The most distinctive residue of this site was the glycine at the very end of the target, the sulfur carrier protein ThiS from Bacillales. That glycine is where ThiS carries sulfur for thiamine synthesis.

Target sequence: MNLIINSDEVLVDDAVSTVADLLSYFELDQKVAIVELNRVILEKSKHADARLANGDVVEIVHFVGGG

Starting antibody Fv: VH: EVQLVESGGGLVQPGGSLRLSCAASGFTISDDPMHWVRQAPGKGLEWVAYIYAKADLRDYADSVKGRFTISADTSKNTAYLQMNSLRAEDTAVYYCSRQTELGIGYYAMVYWGQGTLVTVSS VL: DIQMTQSPSSLSASVGDRVTITCRASQAIRKYVAWYQQKPGKAPKLLIYAADGLLSGVPSRFSGSGSGTDFTLTISSLQPEDFATYYCQSNLIDSTFGQGTKVEIK

Predicted complex (target, then binder):
Amino acid sequence: MNLIINSDEVLVDDAVSTVADLLSYFELDQKVAIVELNRVILEKSKHADARLANGDVVEIVHFVGGG
Amino acid sequence: EVQLVESGGGLVQPGGSLRLSCAASGFTISDDPMHWVRQAPGKGLEWVAYIYAKADLRDYADSVKGRFTISADTSKNTAYLQMNSLRAEDTAVYYCSRQTELGIGYYAMVYWGQGTLVTVSS
Amino acid sequence: DIQMTQSPSSLSASVGDRVTITCRASQAIRKYVAWYQQKPGKAPKLLIYAADGLLSGVPSRFSGSGSGTDFTLTISSLQPEDFATYYCQSNLIDSTFGQGTKVEIK
């Protein structure tokens, strides 16, 4: 599957099907992350159900905060 | 060229209030998380707060939660730190910093302002 | 909260010496560590990201290593301009700085 992730074209494993899968693929599953899928910001509760398609535009931002 | 300029520091009595500004240029402030980090005289760095205006998210260190409010005005490309109920231990140089992507999943505070001094003293 | 403990708190070294600063996280943080240099009266400057990634423009005498809980910043041949305080920072979940390591050059 070809995705545009943070403005870069990226080929990901065909086993990646959801936003949650994508976060695990990049080892971001332990981070607090904001995902924007095709210009729509997704709540964390929706990551497991948000399916990816070839050519989808994804922005991944995580937080460097807390304390 | 990315630049961050803090202002609004000064001398204030305990219990007082002060608003710090971080004027940004060279990027749109809502596109990246913005942070405040402070450093008491002779001490180390302490993270204070962040705002990610694009997602309307913010968070605070426990030491300032309930007293400080971070905000952003995208029309002025400026972040703010409203500091209320100030205490002597809030005396520090306050830096704003831009969280910058260095790879997928890797962010760091790459851009920093010069800092603005806040002194809380009777 | 993640606690970052730096060692040593300070050191003195000569120009040309190899300097090693360590940072230990209170829990595993994979490679989510950054290293900063701060000179007196100035803002911190990023040196290393992702435990071992050298930021463009930082001299190659600086290097980082580690994963999990134990991290190291190394200056292979100390220069006069390396007099500064160095901070590690956790970048996993929260942003916690170590207490700093002051490097003094004789």

Target and binder were modeled together, so every structure and outcome here was computed rather than measured. Antibody residues are marked HC (heavy chain) or LC (light chain) and numbered sequentially along each chain; unmarked residues belong to the target.

The starting Fv, the first working design, had no reliable placement on the target, so its residues had no assignable contacts. The first candidate, HC Ile104Leu + LC Asn91His, scored below it. Its pose was also unresolved, leaving no contacts to explain the result.

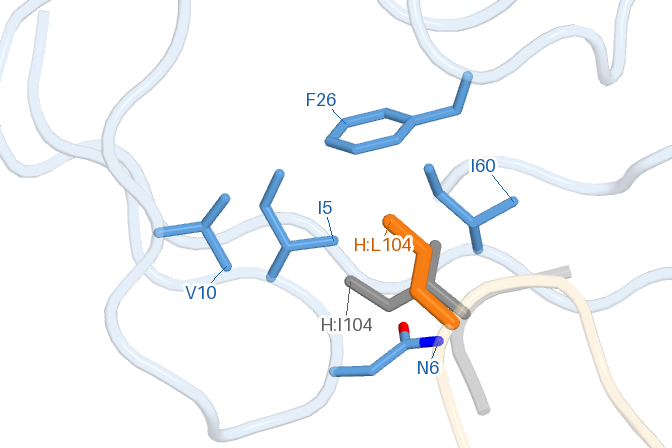
HC Ile104Leu is shown with the old side chain gray, the new one orange, and target residues including Val10 and Phe26 blue. Here and below, any dashes link polar atoms that lie close in one sampled model; the text counts only contacts that most of the models share.

HC Tyr52Ile + HC Glu101Leu put aliphatic side chains into CDR-H2 and CDR-H3. The predicted effect was negative, and without a trustworthy pose the cause stayed unknown.

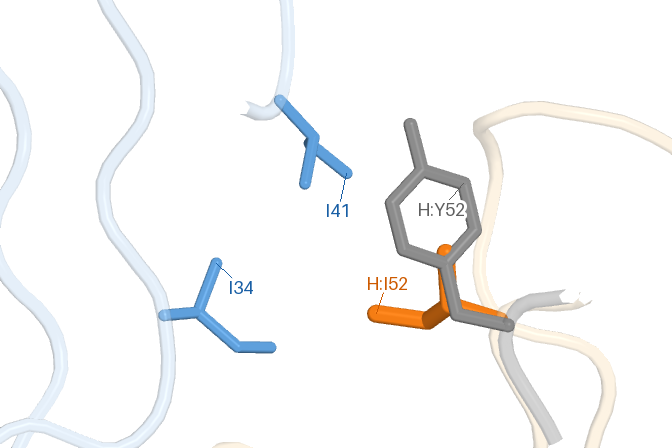
HC Tyr52Ile appears near Ile34 and Ile41, with the old binder laid onto the new pose.

The next candidate combined LC Arg30Ser + LC Ser90Thr + LC Ser95Phe. It was predicted to bind worse and gave no interpretable interface.

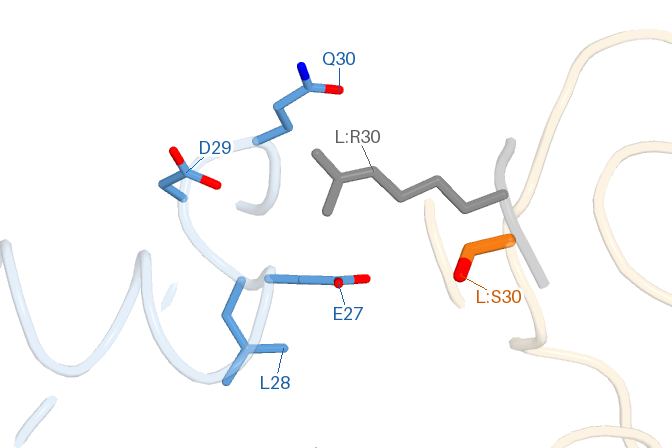
LC Arg30Ser is shown beside Glu27, Leu28, Asp29 and Gln30.

HC Tyr106Leu + LC Asn91Asp was predicted to be neutral and was not kept. LC Asp91 formed a salt bridge with Lys31 and rested against Val64, while HC Leu106 only grazed His62.

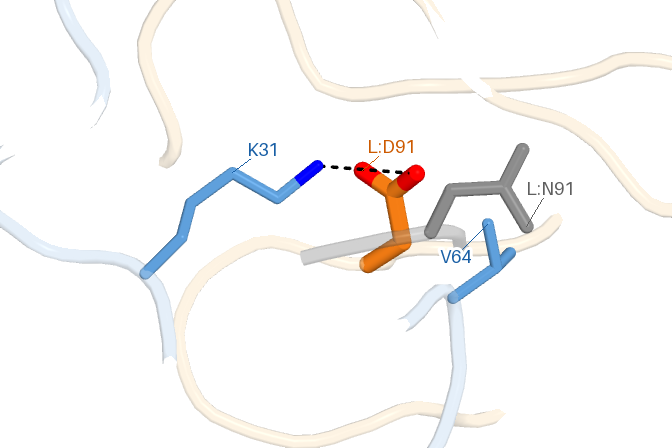
LC Asn91Asp is drawn with Lys31 and Val64.

HC Gly105Tyr + HC Tyr107Gln added one aromatic ring to CDR-H3 and removed another. The pair scored above the start and became the working design. HC Tyr105 lay against Phe26 and made a backbone hydrogen bond to His62, which HC Gln107 also touched. Giving HC 105 a side chain may have anchored the loop, though neither replacement was tested alone.

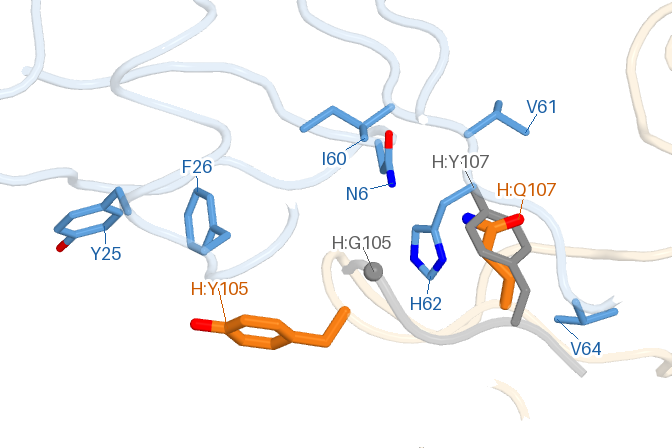
HC Gly105Tyr + HC Tyr107Gln is shown with target residues including Phe26 and His62.

LC Ser95Trp replaced a CDR-L3 serine that hydrogen-bonded to the Val64 backbone and touched Gly65. It was predicted to be strongly deleterious. The pose became uncertain, probably because tryptophan lacked the hydroxyl and was too large to sit so close to the target's tail.

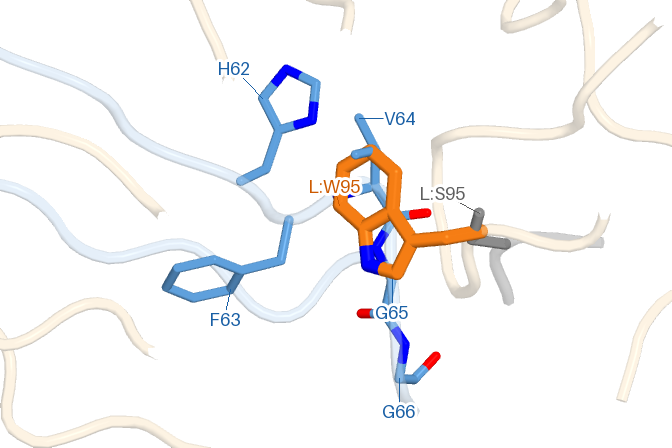
LC Ser95Trp is overlaid on the earlier pose near Val64, Gly65 and Gly66.

HC Tyr105Lys + LC Asp94Ala changed the ring against Phe26 and an aspartate that brushed Gly66 and Gly67. The candidate scored about level with the working design, which stayed. HC Lys105 kept the Phe26 contact and gained a salt bridge to Glu27, but LC Arg30 lost its own bridge to that residue, so the changes may have canceled.

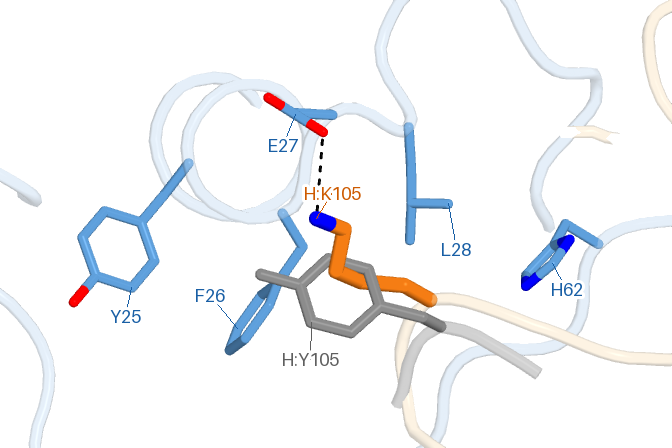
HC Tyr105Lys appears with Phe26, Glu27, Leu28 and His62.

In CDR-H2, HC Leu57Arg + HC Asp59Tyr replaced a leucine lying on Ile34 and Phe63 and an aspartate hydrogen-bonded to the Gly67 backbone. The predicted effect was negative, and no dependable pose remained. Either a charge on a hydrophobic patch or the loss of the bond to the tail could have been responsible.

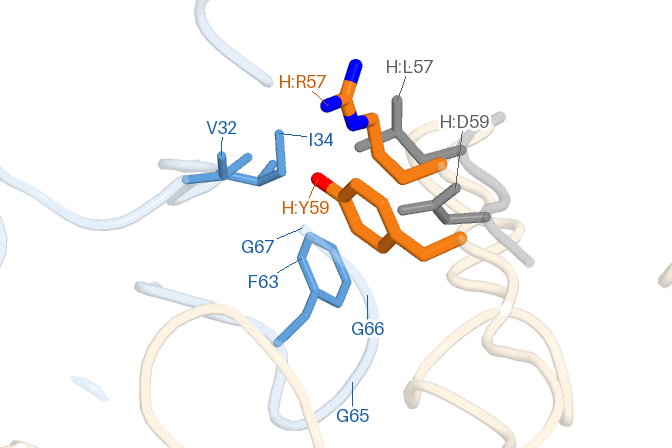
HC Leu57Arg + HC Asp59Tyr is overlaid on the earlier pose near Ile34, Phe63 and Gly67.

HC Tyr52Phe + HC Gln107His + LC Asn91Trp spanned three loops. HC Tyr52 had covered Ile34, Val61 and Phe63, HC Gln107 had touched His62, and LC Asn91 had met Val64 and made a backbone hydrogen bond to Lys31. The candidate scored far below the working design and could not be placed reliably. Crowding of Val64 by tryptophan was a plausible cause, but was not isolated.

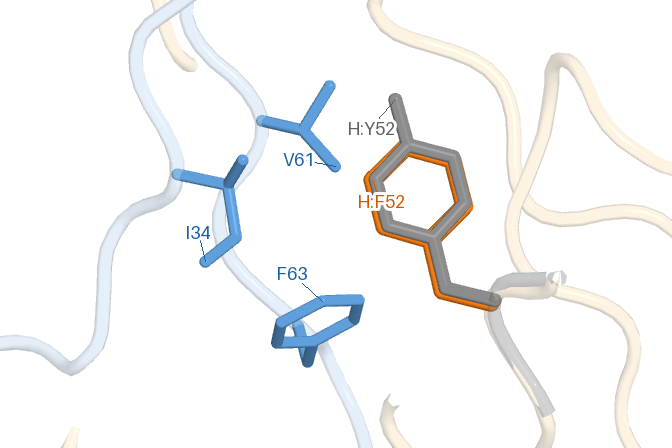
HC Tyr52Phe is overlaid on the earlier pose with Ile34, Val61 and Phe63.

HC Tyr105Val exchanged the ring against Phe26 for a small branched side chain. It was predicted to be beneficial and was carried forward. Valine kept the Phe26 contact and the backbone bond to His62 and also reached Leu28, while LC Tyr32 gained contact with His62. The compact shape apparently fitted this hydrophobic patch better.

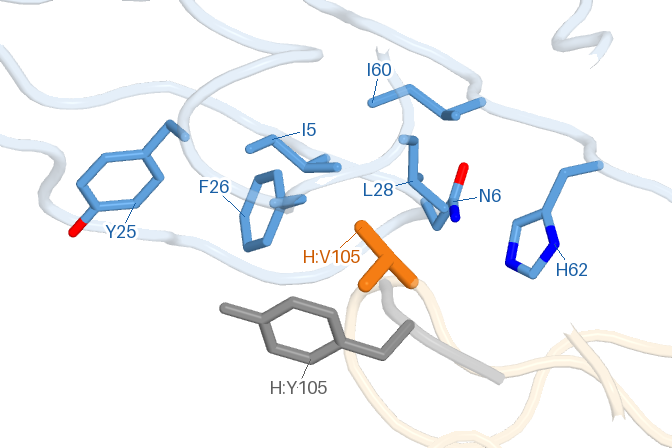
HC Tyr105Val is drawn among target residues including Phe26, Leu28 and His62.

LC Asp94Gly removed the side chain that skimmed Gly66 and Gly67. The predicted effect was negligible, and the aspartate stayed. Glycine made the same glancing contacts, suggesting that this position contributed little.

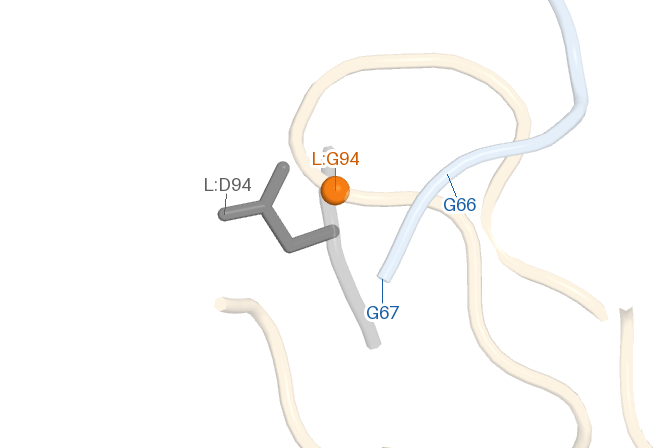
LC Asp94Gly is shown next to Gly66 and Gly67.

HC Pro33Phe + HC Val105Ile enlarged a CDR-H1 proline resting on Val61 and Phe63 and the valine against Phe26 and Leu28. This candidate was predicted to bind much worse. HC Phe33 added contacts with Ile34 and His62, but HC Tyr52 lost Val61 and Phe63, HC Tyr50 lost Gly65, and HC Ile105 did not reach Leu28. The new ring may have displaced its neighbors, although the isoleucine could have shared the blame.

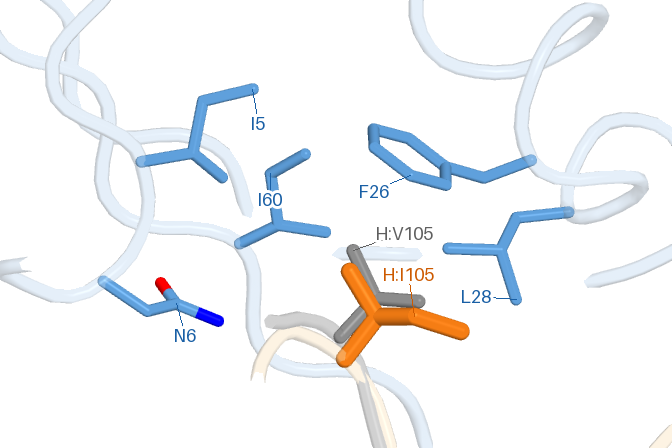
HC Val105Ile appears with Ile5, Asn6, Phe26, Leu28 and Ile60.

HC Glu101Arg + LC Leu92Lys replaced a glutamate that touched Asn6 and lay near Glu59, and a leucine against Lys31. The predicted effect was positive, making this the working design. HC Arg101 formed a salt bridge with Glu59 and reached Val61, while LC Lys92 paired with Glu27 and made a backbone hydrogen bond to Lys31. Relief of like-charge repulsion and the new charge pairs probably helped, in unknown proportions.

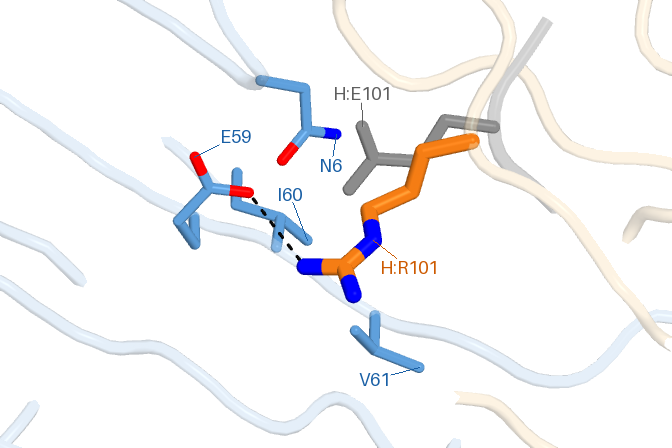
HC Glu101Arg is drawn with Asn6, Glu59, Ile60 and Val61.

LC Arg30Ser + LC Asn91His changed the asparagine beside Lys31 and Val64 and a CDR-L1 arginine that bonded to the backbones of Tyr25 and Phe26 and paired with Glu27. It scored below the working design. LC Ser30 contacted only Glu27, LC His91 made its backbone bond to His62 instead of Lys31, and HC His35 lost Val64. Both replacements may have loosened the fit.

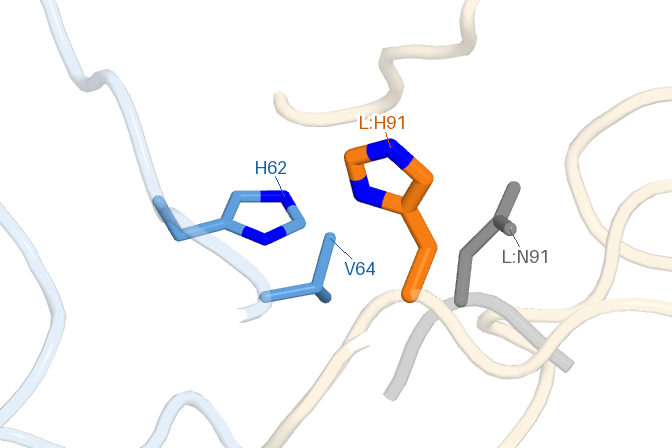
LC Asn91His is shown beside His62 and Val64.

HC Leu57Val shortened the side chain on Ile34 and Phe63. It was predicted to bind better and was adopted. Valine touched the same residues, so the contacts did not explain the gain.

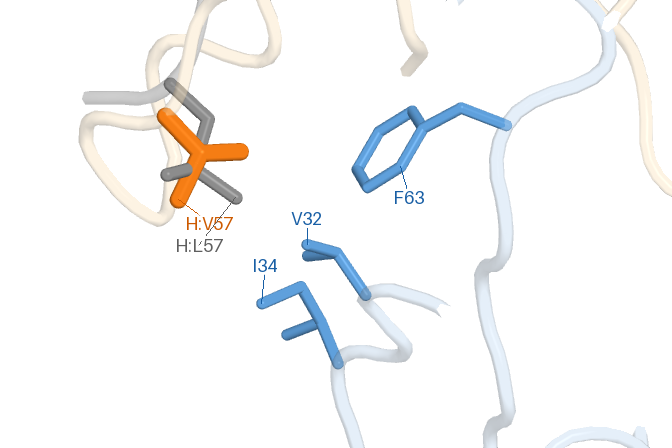
HC Leu57Val appears with Val32, Ile34 and Phe63.

HC Arg101Leu + HC Ile104Leu + HC Gln107Tyr reworked CDR-H3. The arginine had paired with Glu59, the isoleucine had touched Asp8, Val10 and Phe26, and the glutamine by then bonded to the Ile60 backbone. The combination scored above the working design and succeeded it. HC Tyr107 kept the Ile60 bond and added contacts with Val61 and His62. HC Leu104 retained Phe26 and the backbone bonds to Asn6 and Asp8, while HC Leu101 touched only Asn6. The ring's added packing may have outweighed the lost salt bridge. Both leucines had appeared in lower-scoring early candidates, so their effect could not be judged apart from their companions.

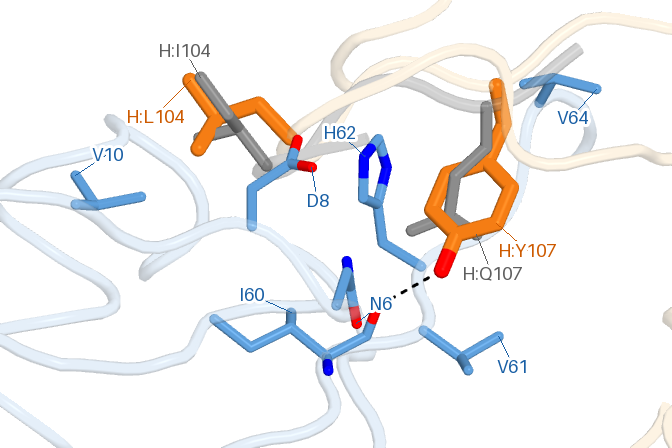
HC Ile104Leu + HC Gln107Tyr is shown with target residues including Asn6, Asp8, Ile60, Val61 and His62.

HC Val105Ala trimmed the side chain lying against Phe26 and Leu28. The predicted effect was strongly negative. Alanine kept Phe26 and the His62 bond but missed Leu28; HC Leu104 also lost its bond to Asp8, and LC Arg30 its contact with Phe26. Valine's two methyl groups probably filled the patch and steadied the surrounding loops.

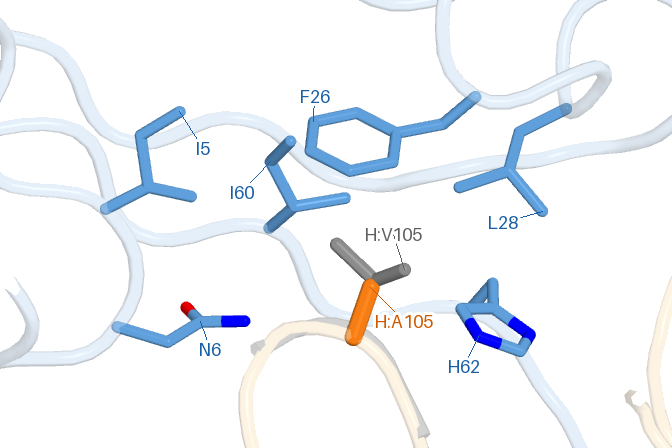
HC Val105Ala is drawn with target residues including Phe26, Leu28 and His62.

The best design overall carried HC Leu57Val + HC Glu101Leu + HC Ile104Leu + HC Gly105Val + LC Leu92Lys, with HC 107 back at its original tyrosine. It scored far above the start and had a confidently modeled interface.

Final sequence: VH: EVQLVESGGGLVQPGGSLRLSCAASGFTISDDPMHWVRQAPGKGLEWVAYIYAKADVRDYADSVKGRFTISADTSKNTAYLQMNSLRAEDTAVYYCSRQTLLGLVYYAMVYWGQGTLVTVSS VL: DIQMTQSPSSLSASVGDRVTITCRASQAIRKYVAWYQQKPGKAPKLLIYAADGLLSGVPSRFSGSGSGTDFTLTISSLQPEDFATYYCQSNKIDSTFGQGTKVEIK

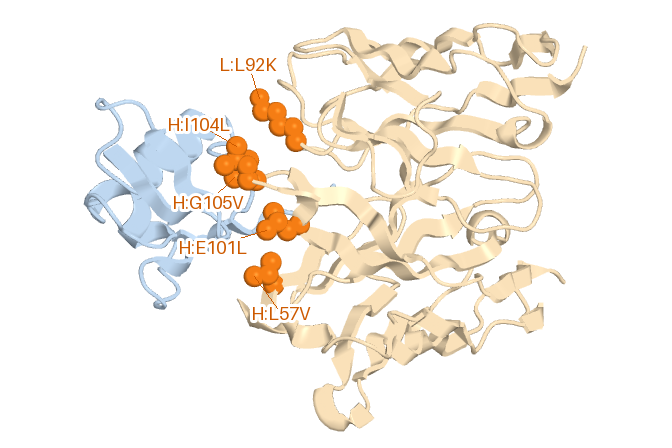
The whole final complex is shown with the target pale blue, the binder pale orange, and side chains that differ from the start as orange spheres.

The predictions favored a binder that covered two hydrophobic patches and held the target's tail by its backbone. At Phe26 and Leu28 they favored valine at HC 105, where single replacements showed tyrosine to be worse and alanine far worse. Over Ile34, Val61 and Phe63, the best model used compact HC Pro33 and HC Val57 with aromatic HC Tyr50, HC Tyr52 and HC Tyr107. From Val64 to Gly67, it relied on hydrogen bonds from polar HC Gln99, HC Asp59, LC Gln89 and the small LC Ser95.

On the weaker evidence of combined replacements, the predictions favored basic residues at LC 30 and LC 92 near Glu27, asparagine at LC 91, and a non-acidic residue at HC 101 near Glu59. LC 94 appeared tolerant of smaller residues. The clearest things to avoid were bulk at LC 95 and too small a side chain at HC 105, followed less certainly by rings at HC 33 or LC 91 and a charge at HC 57.